# Editing an antibody Fv against a DUF6471 domain-containing protein

Target, a DUF6471 domain-containing protein from Pseudomonadota: MDWNKEARRVLRFEMKIREIGYKELLKRLNSIDVTNETERSIASKVSRGTFSAAFFLQCMRAMGVSALDVSGDPVTSVKKNE

Starting Fv, numbered sequentially along each chain: VH: EVQLVESGAEVKKPGSSVKVSCKASGGTFSKLALTWVRQAPGQGLEWVGGFSLKFGTINYAQKFQGRVTITADESTSTAYMELTSLTSEDTAVYYCARKYLYDDDDDYPWGQGTLVTVSS VL: DIQLTQSPSSLSASVGDRVTITCQASQDVNFFVNWYQQKPGKAPNLLIYDAKFLQTGVPSRFRGSGSGTDFTFTISSLQPEDIATYYCQQNSFRTSTFGQGTRLEIK

In silico complex, binder last:
């Protein structure tokens, strides 16, 4: 498994179901005193999936995520591999 | 890999209804997001509506609100799109397709399309 | 309602040329844009999802970029099999809208 790809999938999913883009995420990060990002820096980090755990947690808190499902989809992955 | 097979072509009169089916195979039906897209002869793609069983959502394009109903039967892995009060402007190929949401390592196939012809 | 406007509506190019198609949204659509290829008589095929990621099996000559309202699709070196109509799609969690399409022909 490419864990960087999995990390970006998890972050992008939480953004997508909340319809939060990079501009809105920046605004929310600023509102919790995370002020060292730009729209461009957020876009780069989210796209690569190599962001720090601290950045990830800041994003989750900024979006109001209280719980994460980090389990994969084993049935879909198994069928894809077979 | 997911495959989508649609029902056969239909010829309808103005004012009637059509119900197109889309049978999914090769995946877990309850985890699919499916959508309907139509294409009139010589024209572009037009989104009709879609659903996700996993997230309990159904959404329709504003143009079709009140005329379209999308349903699903998990026991047969089949989705349905019903369009009512047909006019000649509804003549099109109706595709079902798997909507990309979040799975980067998966297939997003389209059905073969169902031609619906509305003529008097 | 979100409108997507593709430019150009049609174009003709030679094998080996770089081809660029743009898609402009009437409002901010974040990064939720896909690109599709449709060959005559066939269903569309997903090429690019979430603005920039290549679908599995899509040749690396296809690229996408953009965020917000302005999106770009590029074929770095046009091949004969790339004759098709190309569509951008706004693809939010709940809804979708397609651009009007760009018809690509080989000279």
């Amino acid at each position: 498994m490419d864990w960087n790809k999995e990390a970006r999938r998890v972050l992008r999913f939480e953004m997508k179901i909340r319809e939060i883009g990079y501009k809105e995420l920046l605004k929310r990060l600023n509102s919790i005193d995370v002020t060292n990002e730009t729209e461009r820096s957020i876009a780069s980090k989210v796209s690569r999936g190599t962001f720090s755990a601290a950045f990830f947690l800041q994003c989750m808190r900024a979006m109001g995520v209280s719980a994460l499902d980090v389990s994969g989809d084993p049935v879909t992955s198994v069928k894809k591999n077979e | 890999e997911v495959q989508l097979v649609e029902s056969g072509a239909e010829v309808k009169k103005p004012g009637s209804s059509v119900k197109v089916s889309c049978k999914a195979s090769g995946g877990t039906f309850s985890k699919l997001a499916l959508t309907w897209v139509r294409q009139a002869p010589g024209q572009g793609l037009e989104w009709v509506g879609g659903f996700s069983l996993k997230f309990g959502t159904i959404n329709y394009a504003q143009k079709f609100q009140g005329r379209v109903t999308i349903t699903a039967d998990e026991s047969t892995s089949t989705a349905y799109m019903e369009l009512t009060s047909l006019t000649s402007e509804d003549t099109a190929v109706y595709y079902c397709a798997r909507k990309y949401l979040y799975d980067d390592d998966d297939d997003y196939p389209w059905g073969q399309g169902t031609l619906v012809t509305v003529s008097s | 309602d979100i409108q997507l406007t593709q430019s150009p509506s049609s174009l003709s190019a030679s094998v080996g040329d770089r081809v660029t198609i743009t898609c402009q949204a009437s409002q901010d659509v974040n990064f939720f844009v896909n690109w599709y290829q449709q060959k005559p008589g066939k269903a569309p095929n997903l090429l690019i999802y979430d603005a920039k990621f290549l679908q599995t099996g899509v040749p690396s000559r296809f690229r996408g970029s953009g965020s917000g309202t302005d999106f770009t699709f590029t074929i770095s070196s046009l091949q004969p099999e790339d004759i098709a109509t190309y569509y951008c799609q706004q693809n939010s969690f709940r809804t979708s809208t397609f651009g009007q399409g760009t018809r690509l022909e080989i000279k």

All structures and binding changes described here were computed, and none was measured.

## VH Y102R and VL F32Y

VH Tyr102 in CDR-H3 packed against target Phe13, and VL Phe32 in CDR-L1 against target Lys16. The design was expected to reduce affinity sharply. No reliable pose emerged, so neither edit could be singled out, although arginine may be unwelcome on such a basic surface. The starting Fv remained the baseline.

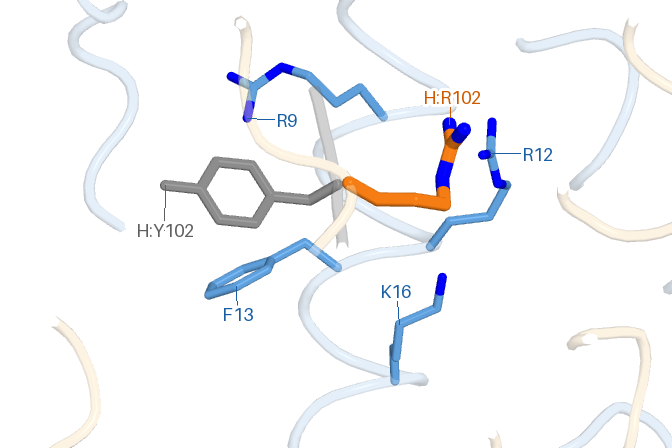
VH Y102R overlaid on the baseline pose near target Arg9, Arg12, Phe13 and Lys16, with the old side chain gray, the new one orange and target residues blue. Here and below, any dashes link polar atoms that lie close in one sampled model; the text follows the consensus of the predictions, so the two can differ.

## VH D106Y and VL F31Y

VH Asp106 had no stable contact, while VL Phe31 lay against target Arg12, Met15 and Tyr22. These edits were predicted to destabilize the complex severely and were dropped. Without a trustworthy pose, a misplaced hydroxyl at VL 31 and added bulk in CDR-H3 were both possible causes.

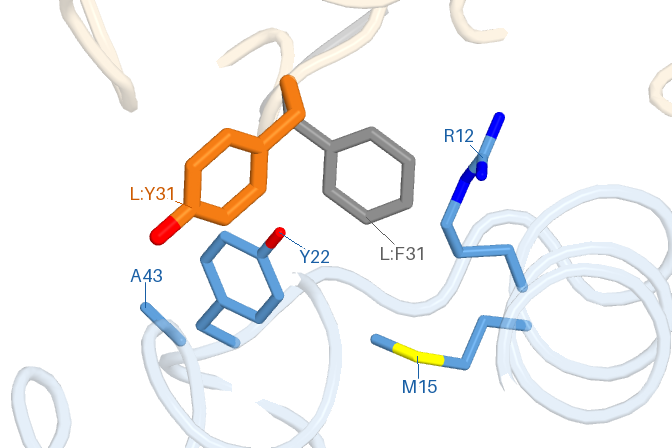
VL F31Y overlaid on the baseline pose near target Arg12, Met15 and Tyr22.

## VH Y100H/D107N and VL T95S

VH Tyr100 hydrogen-bonded to target Arg12; VH Asp107 and VL Thr95 had no lasting contacts. The design was expected to enhance affinity and became the baseline.

The pose shifted, and VH His100 hydrogen-bonded to target Lys16, while the other edited residues stayed unengaged. VH Phe55 gained packing on target Ile17, and the VL Ser92 side chain and Phe93 backbone bonded to target Glu19. This broader grip probably helped, though no edit was tested alone.

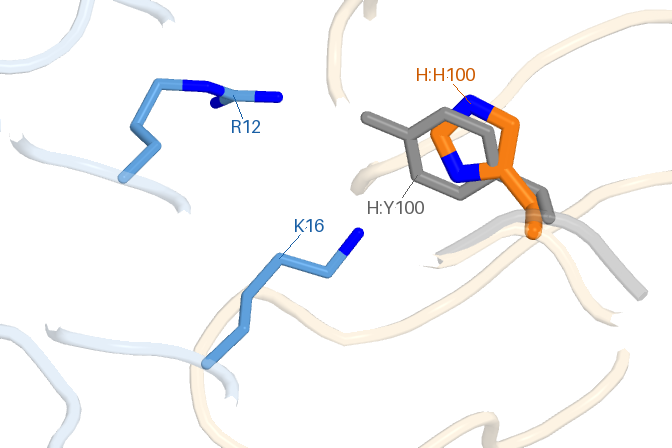
VH Y100H with target Arg12 and Lys16.

## VH F55Y and VL N30S/F31M

VH Phe55 covered target Phe13 and Ile17, VL Asn30 rested on target Gly21, and VL Phe31 spanned target Arg12, Met15, Lys16 and Tyr22. Predicted to destabilize the complex, the design was discarded.

VH Tyr55 kept its partners, but VL Ser30 only grazed the target and VL Met31 held Tyr22 alone. A flexible methionine apparently could not replace the ring's broad face.

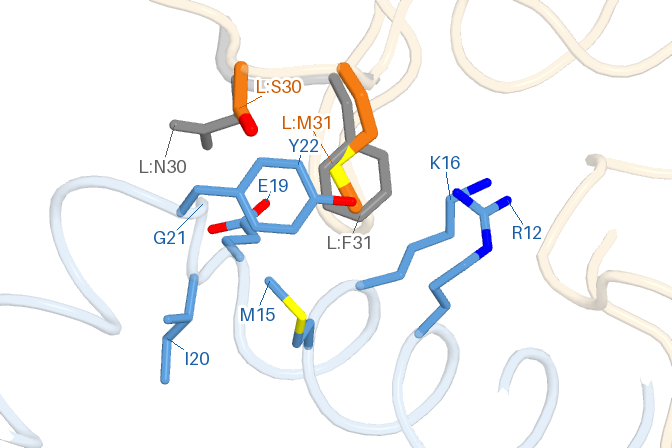
VL N30S/F31M with target Arg12, Met15, Lys16, Gly21 and Tyr22.

## VH K31T and VL F53T

VH Lys31 touched target Val75, and VL Phe53 in CDR-L2 packed against target Arg8, Arg12 and Ser47. Affinity was expected to stay about the same, so the baseline stood.

Both threonines largely withdrew from the target. VL Asp50 also lost its salt bridge to target Arg12, and VL Lys52 its hydrogen bond to target Ser47. The contacts did not explain why this cost so little.

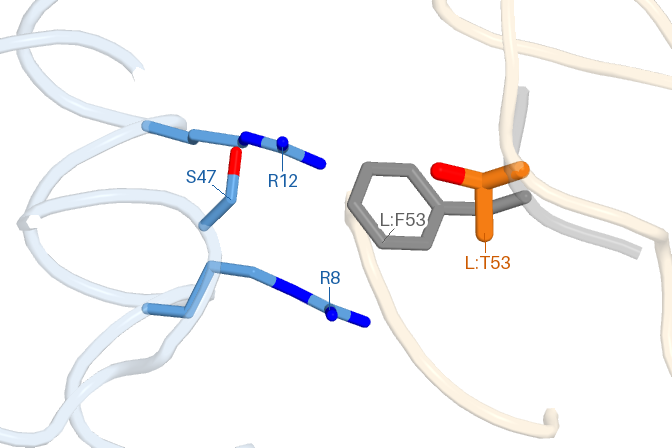
VL F53T with target Arg8, Arg12 and Ser47.

## VL F31W/D50N

VL Phe31 occupied the patch around target Met15 and Tyr22, and VL Asp50 formed salt bridges with target Arg12 and Lys16. The predicted stability of the complex hardly moved, and the edits were not kept.

VL Trp31 retained most of the packing, but VL Asn50 only brushed the basic residues. VH His100 traded its side-chain bond to target Lys16 for a backbone bond. New contacts, from VH Thr28 to target Val75 and VH Asp103 to target Arg12, may have offset the lost charge pairing.

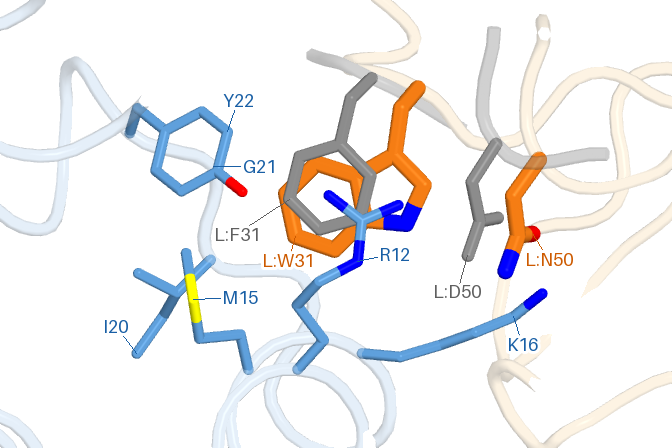
VL F31W/D50N with target Arg12, Met15, Lys16 and Tyr22.

## VH F55W and VL N30G/F31W

VH Phe55 sat on target Phe13 and Ile17, VL Asn30 on target Gly21, and VL Phe31 across target Arg12, Met15, Lys16 and Tyr22. Little change in affinity was expected, and the baseline was retained.

VH Trp55 lost Ile17 and VL Gly30 scarcely reached Gly21, but VL Trp31 preserved all its packing and VL Phe32 gained target Ile20. A large aromatic face again seemed sufficient at VL 31.

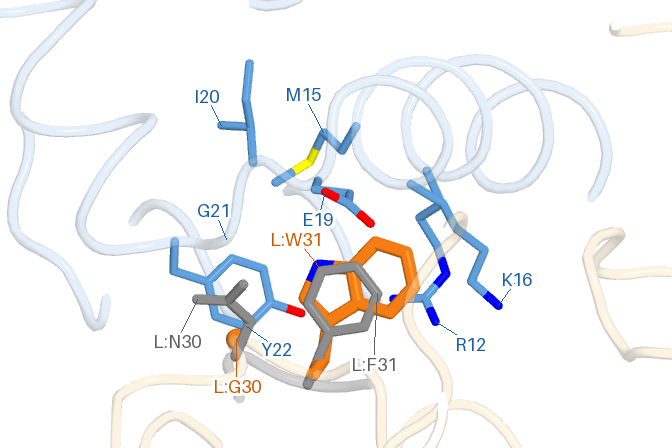
VL N30G/F31W with target Arg12, Met15, Lys16, Gly21 and Tyr22.

## VH D103Y and VL F53T/F93N

VH Asp103 made salt bridges with target Arg8 and Arg12 and also contacted Arg9. VL Phe53 lay on target Arg8, Arg12 and Ser47, and VL Phe93 in CDR-L3 on target Ile17 and Glu19. A large reduction in affinity was expected, and the design was set aside.

No dependable pose was found. Since F53T had been tolerated earlier, suspicion fell on losing the acid at VH 103 or the ring at VL 93.

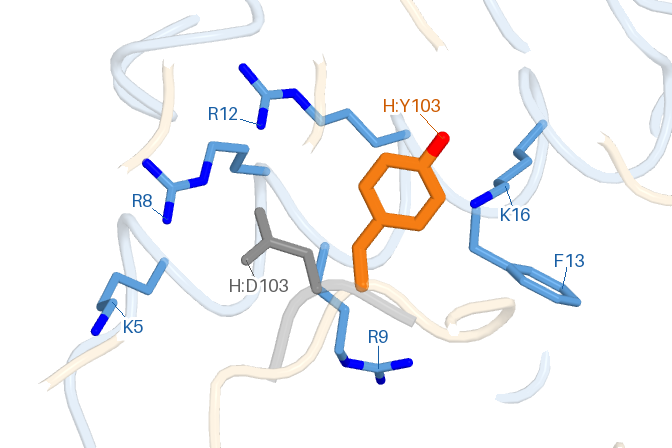
VH D103Y with target Arg8, Arg9 and Arg12.

## VH G26Y/L101E and VL F53L

VH Gly26 skimmed target Val78, the VH Leu101 backbone bonded to target Lys16, and VL Phe53 met target Arg8, Arg12 and Ser47. The combination was predicted to destabilize the complex and was not adopted.

The pose moved, leaving VH Tyr26 unengaged, VH Glu101 barely at Lys16 and VL Leu53 without Ser47. VH His100 lost its hydrogen bond and VH Asp103 its salt bridges. Disturbing CDR-H3 probably outweighed any benefit from the added acid.

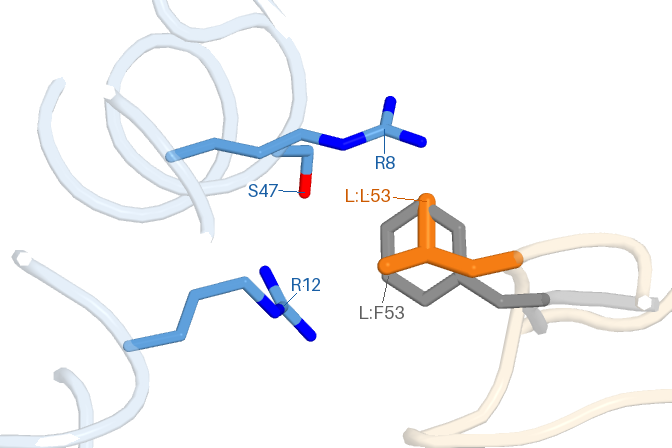
VL F53L with target Arg8, Arg12 and Ser47.

## VH G27L/D106E and VL F93Y

VH Gly27 had no steady partner, and VH Asp106 grazed target Thr76. VL Phe93 packed on target Ile17 and Glu19, bonding to the latter through its backbone. These edits were expected to reduce affinity greatly and were rejected.

Neither new VH residue engaged the target. VL Tyr93 kept the packing but lost the backbone bond, and in the shifted pose VH His100 released target Lys16. Keeping a ring was apparently not enough when the hydrogen bonds slipped.

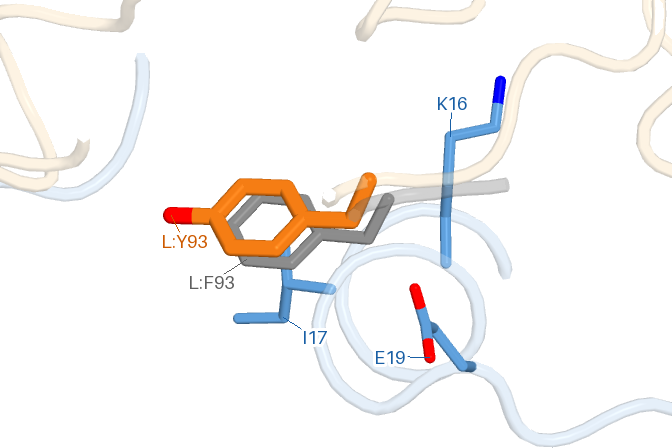
VL F93Y with target Lys16, Ile17 and Glu19.

## VH T28S/D106K and VL F32E

VH Thr28 lightly touched target Ser77 and Lys79, VH Asp106 brushed target Thr76, and VL Phe32 packed against target Lys16 and Glu19. The edits were predicted to destabilize the complex, leaving the baseline in place.

VH Ser28 grazed Thr76, VH Lys106 found no partner, and VL Glu32 hardly reached Lys16. The hydrogen bonds of VH His100, VL Ser92 and VL Phe93 disappeared. Glutamate may have both removed a supporting ring and repelled target Glu19.

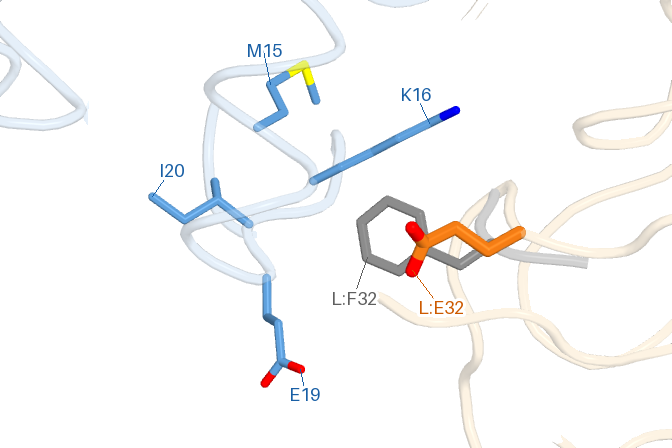
VL F32E with target Lys16, Glu19 and Ile20.

## VH K31N and VL N30F/F93L

VH Lys31 contacted target Val75, VL Asn30 target Gly21, and VL Phe93 target Ile17 and Glu19. The complex was predicted to be strongly destabilized, and nothing was carried forward.

VH Asn31 only skimmed target Asp73, while VL Phe30 still met Gly21. VL Leu93 kept Ile17, but both it and VL Arg94 lost their packing and backbone bonds to Glu19. That loosening of CDR-L3 was the likeliest cause.

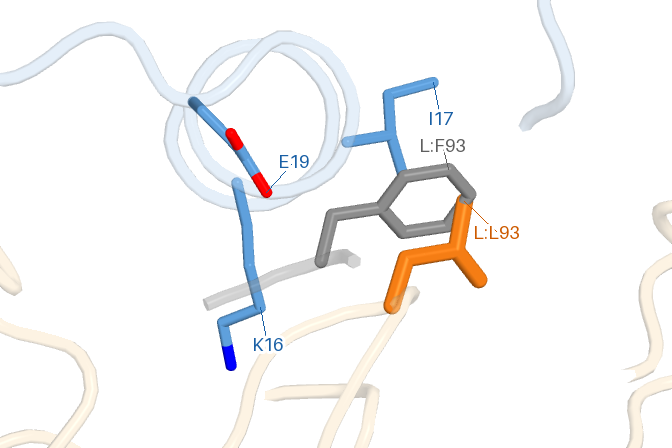
VL F93L with target Lys16, Ile17 and Glu19.

## VH T28I/D106T

VH Thr28 in CDR-H1 barely reached target Ser77 and Lys79, and VH Asp106 barely reached target Thr76. Predicted to stabilize the complex, this pair became the new baseline.

VH Ile28 made a backbone-to-backbone hydrogen bond with target Val75, and VH Thr106 packed on Thr76. These β-branched residues may have helped settle the target's C-terminal stretch, though their contributions could not be separated.

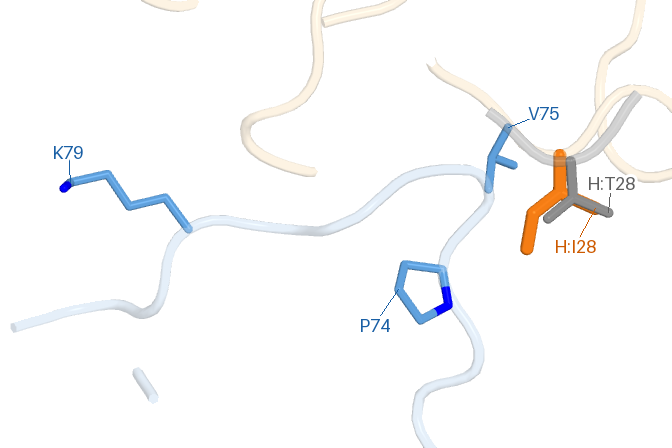
VH T28I with target Pro74, Val75 and Lys79.

## VL D50E/F93D

VL Asp50 paired with target Arg12 and Lys16, while VL Phe93 held target Ile17 and Glu19. The design was expected to reduce affinity drastically and was dropped.

It gave no credible pose. Aspartate at VL 93 would remove hydrophobic packing and bring a like charge near Glu19, a plausible cause, although the longer acid at VL 50 could also have contributed.

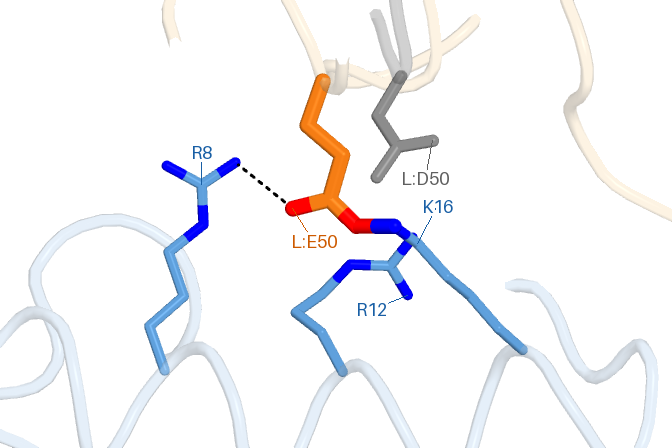
VL D50E with target Arg8, Arg12 and Lys16.

## VH S52D/T57V and VL N91D

VH Ser52 and Thr57 in CDR-H2 and VL Asn91 in CDR-L3 had no persistent target contacts. The edits were expected to enhance affinity and were kept.

The new residues made no steady contacts either. VH Leu101 exchanged its backbone bond to target Lys16 for packing on Phe13 and Lys16, and the VH Tyr102 backbone bonded to target Arg9. VH Ile28 and Leu32 let go of target Val75. The benefit was presumably indirect, through loop shape or added negative charge facing a basic target.

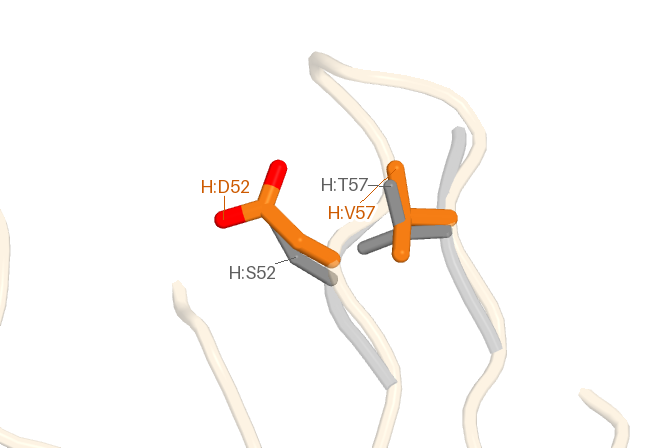
VH S52D/T57V, with no target residue close enough to be drawn.

## The resulting Fv and what the target favors

The best design carried VH T28I/S52D/T57V/Y100H/D106T/D107N and VL N91D/T95S. It had a confidently modelled interface and was expected to enhance affinity greatly over the start.

Final sequence: VH: EVQLVESGAEVKKPGSSVKVSCKASGGIFSKLALTWVRQAPGQGLEWVGGFDLKFGVINYAQKFQGRVTITADESTSTAYMELTSLTSEDTAVYYCARKHLYDDDTNYPWGQGTLVTVSS VL: DIQLTQSPSSLSASVGDRVTITCQASQDVNFFVNWYQQKPGKAPNLLIYDAKFLQTGVPSRFRGSGSGTDFTFTISSLQPEDIATYYCQQDSFRSSTFGQGTRLEIK

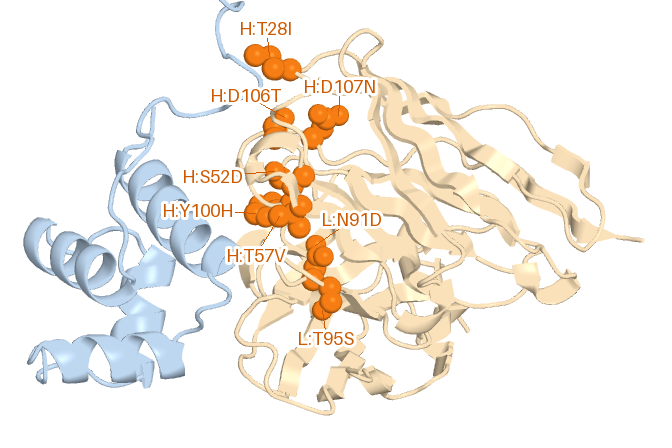
The whole final complex, with the target pale blue, the binder pale orange and side chains that differ from the start shown as orange spheres.

The predictions favor hydrophobic packing along the target helix from Arg12 to Ile17 and the residues just beyond it. VH Phe55, Leu101 and Tyr102 covered target Phe13. VL 31 suited phenylalanine or tryptophan against target Met15 and Tyr22, and VL Phe32 supported target Lys16 and Glu19. VL Phe93 appeared especially sensitive: every design replacing it fared far worse, though each carried other edits.

Polar contacts framed this packing. The modelled complex favors VH His100 bonding to target Lys16, and VL Ser92 and the CDR-L3 backbone bonding to target Glu19. Acids suit the basic helix, with VH Asp104 on target Arg12 and VL Asp50 on Arg12 and Lys16. VL Asp50 and Phe53 could nevertheless each be replaced in one design at little predicted cost.

At the periphery, the predictions favor threonine at VH 106, where designs with larger or charged replacements did poorly. They argue against exchanging the rings at VH 102 or VL 31, 32 and 93 for charged or aliphatic side chains, against assuming tyrosine can stand in for phenylalanine, and against adding acids beside target Glu19.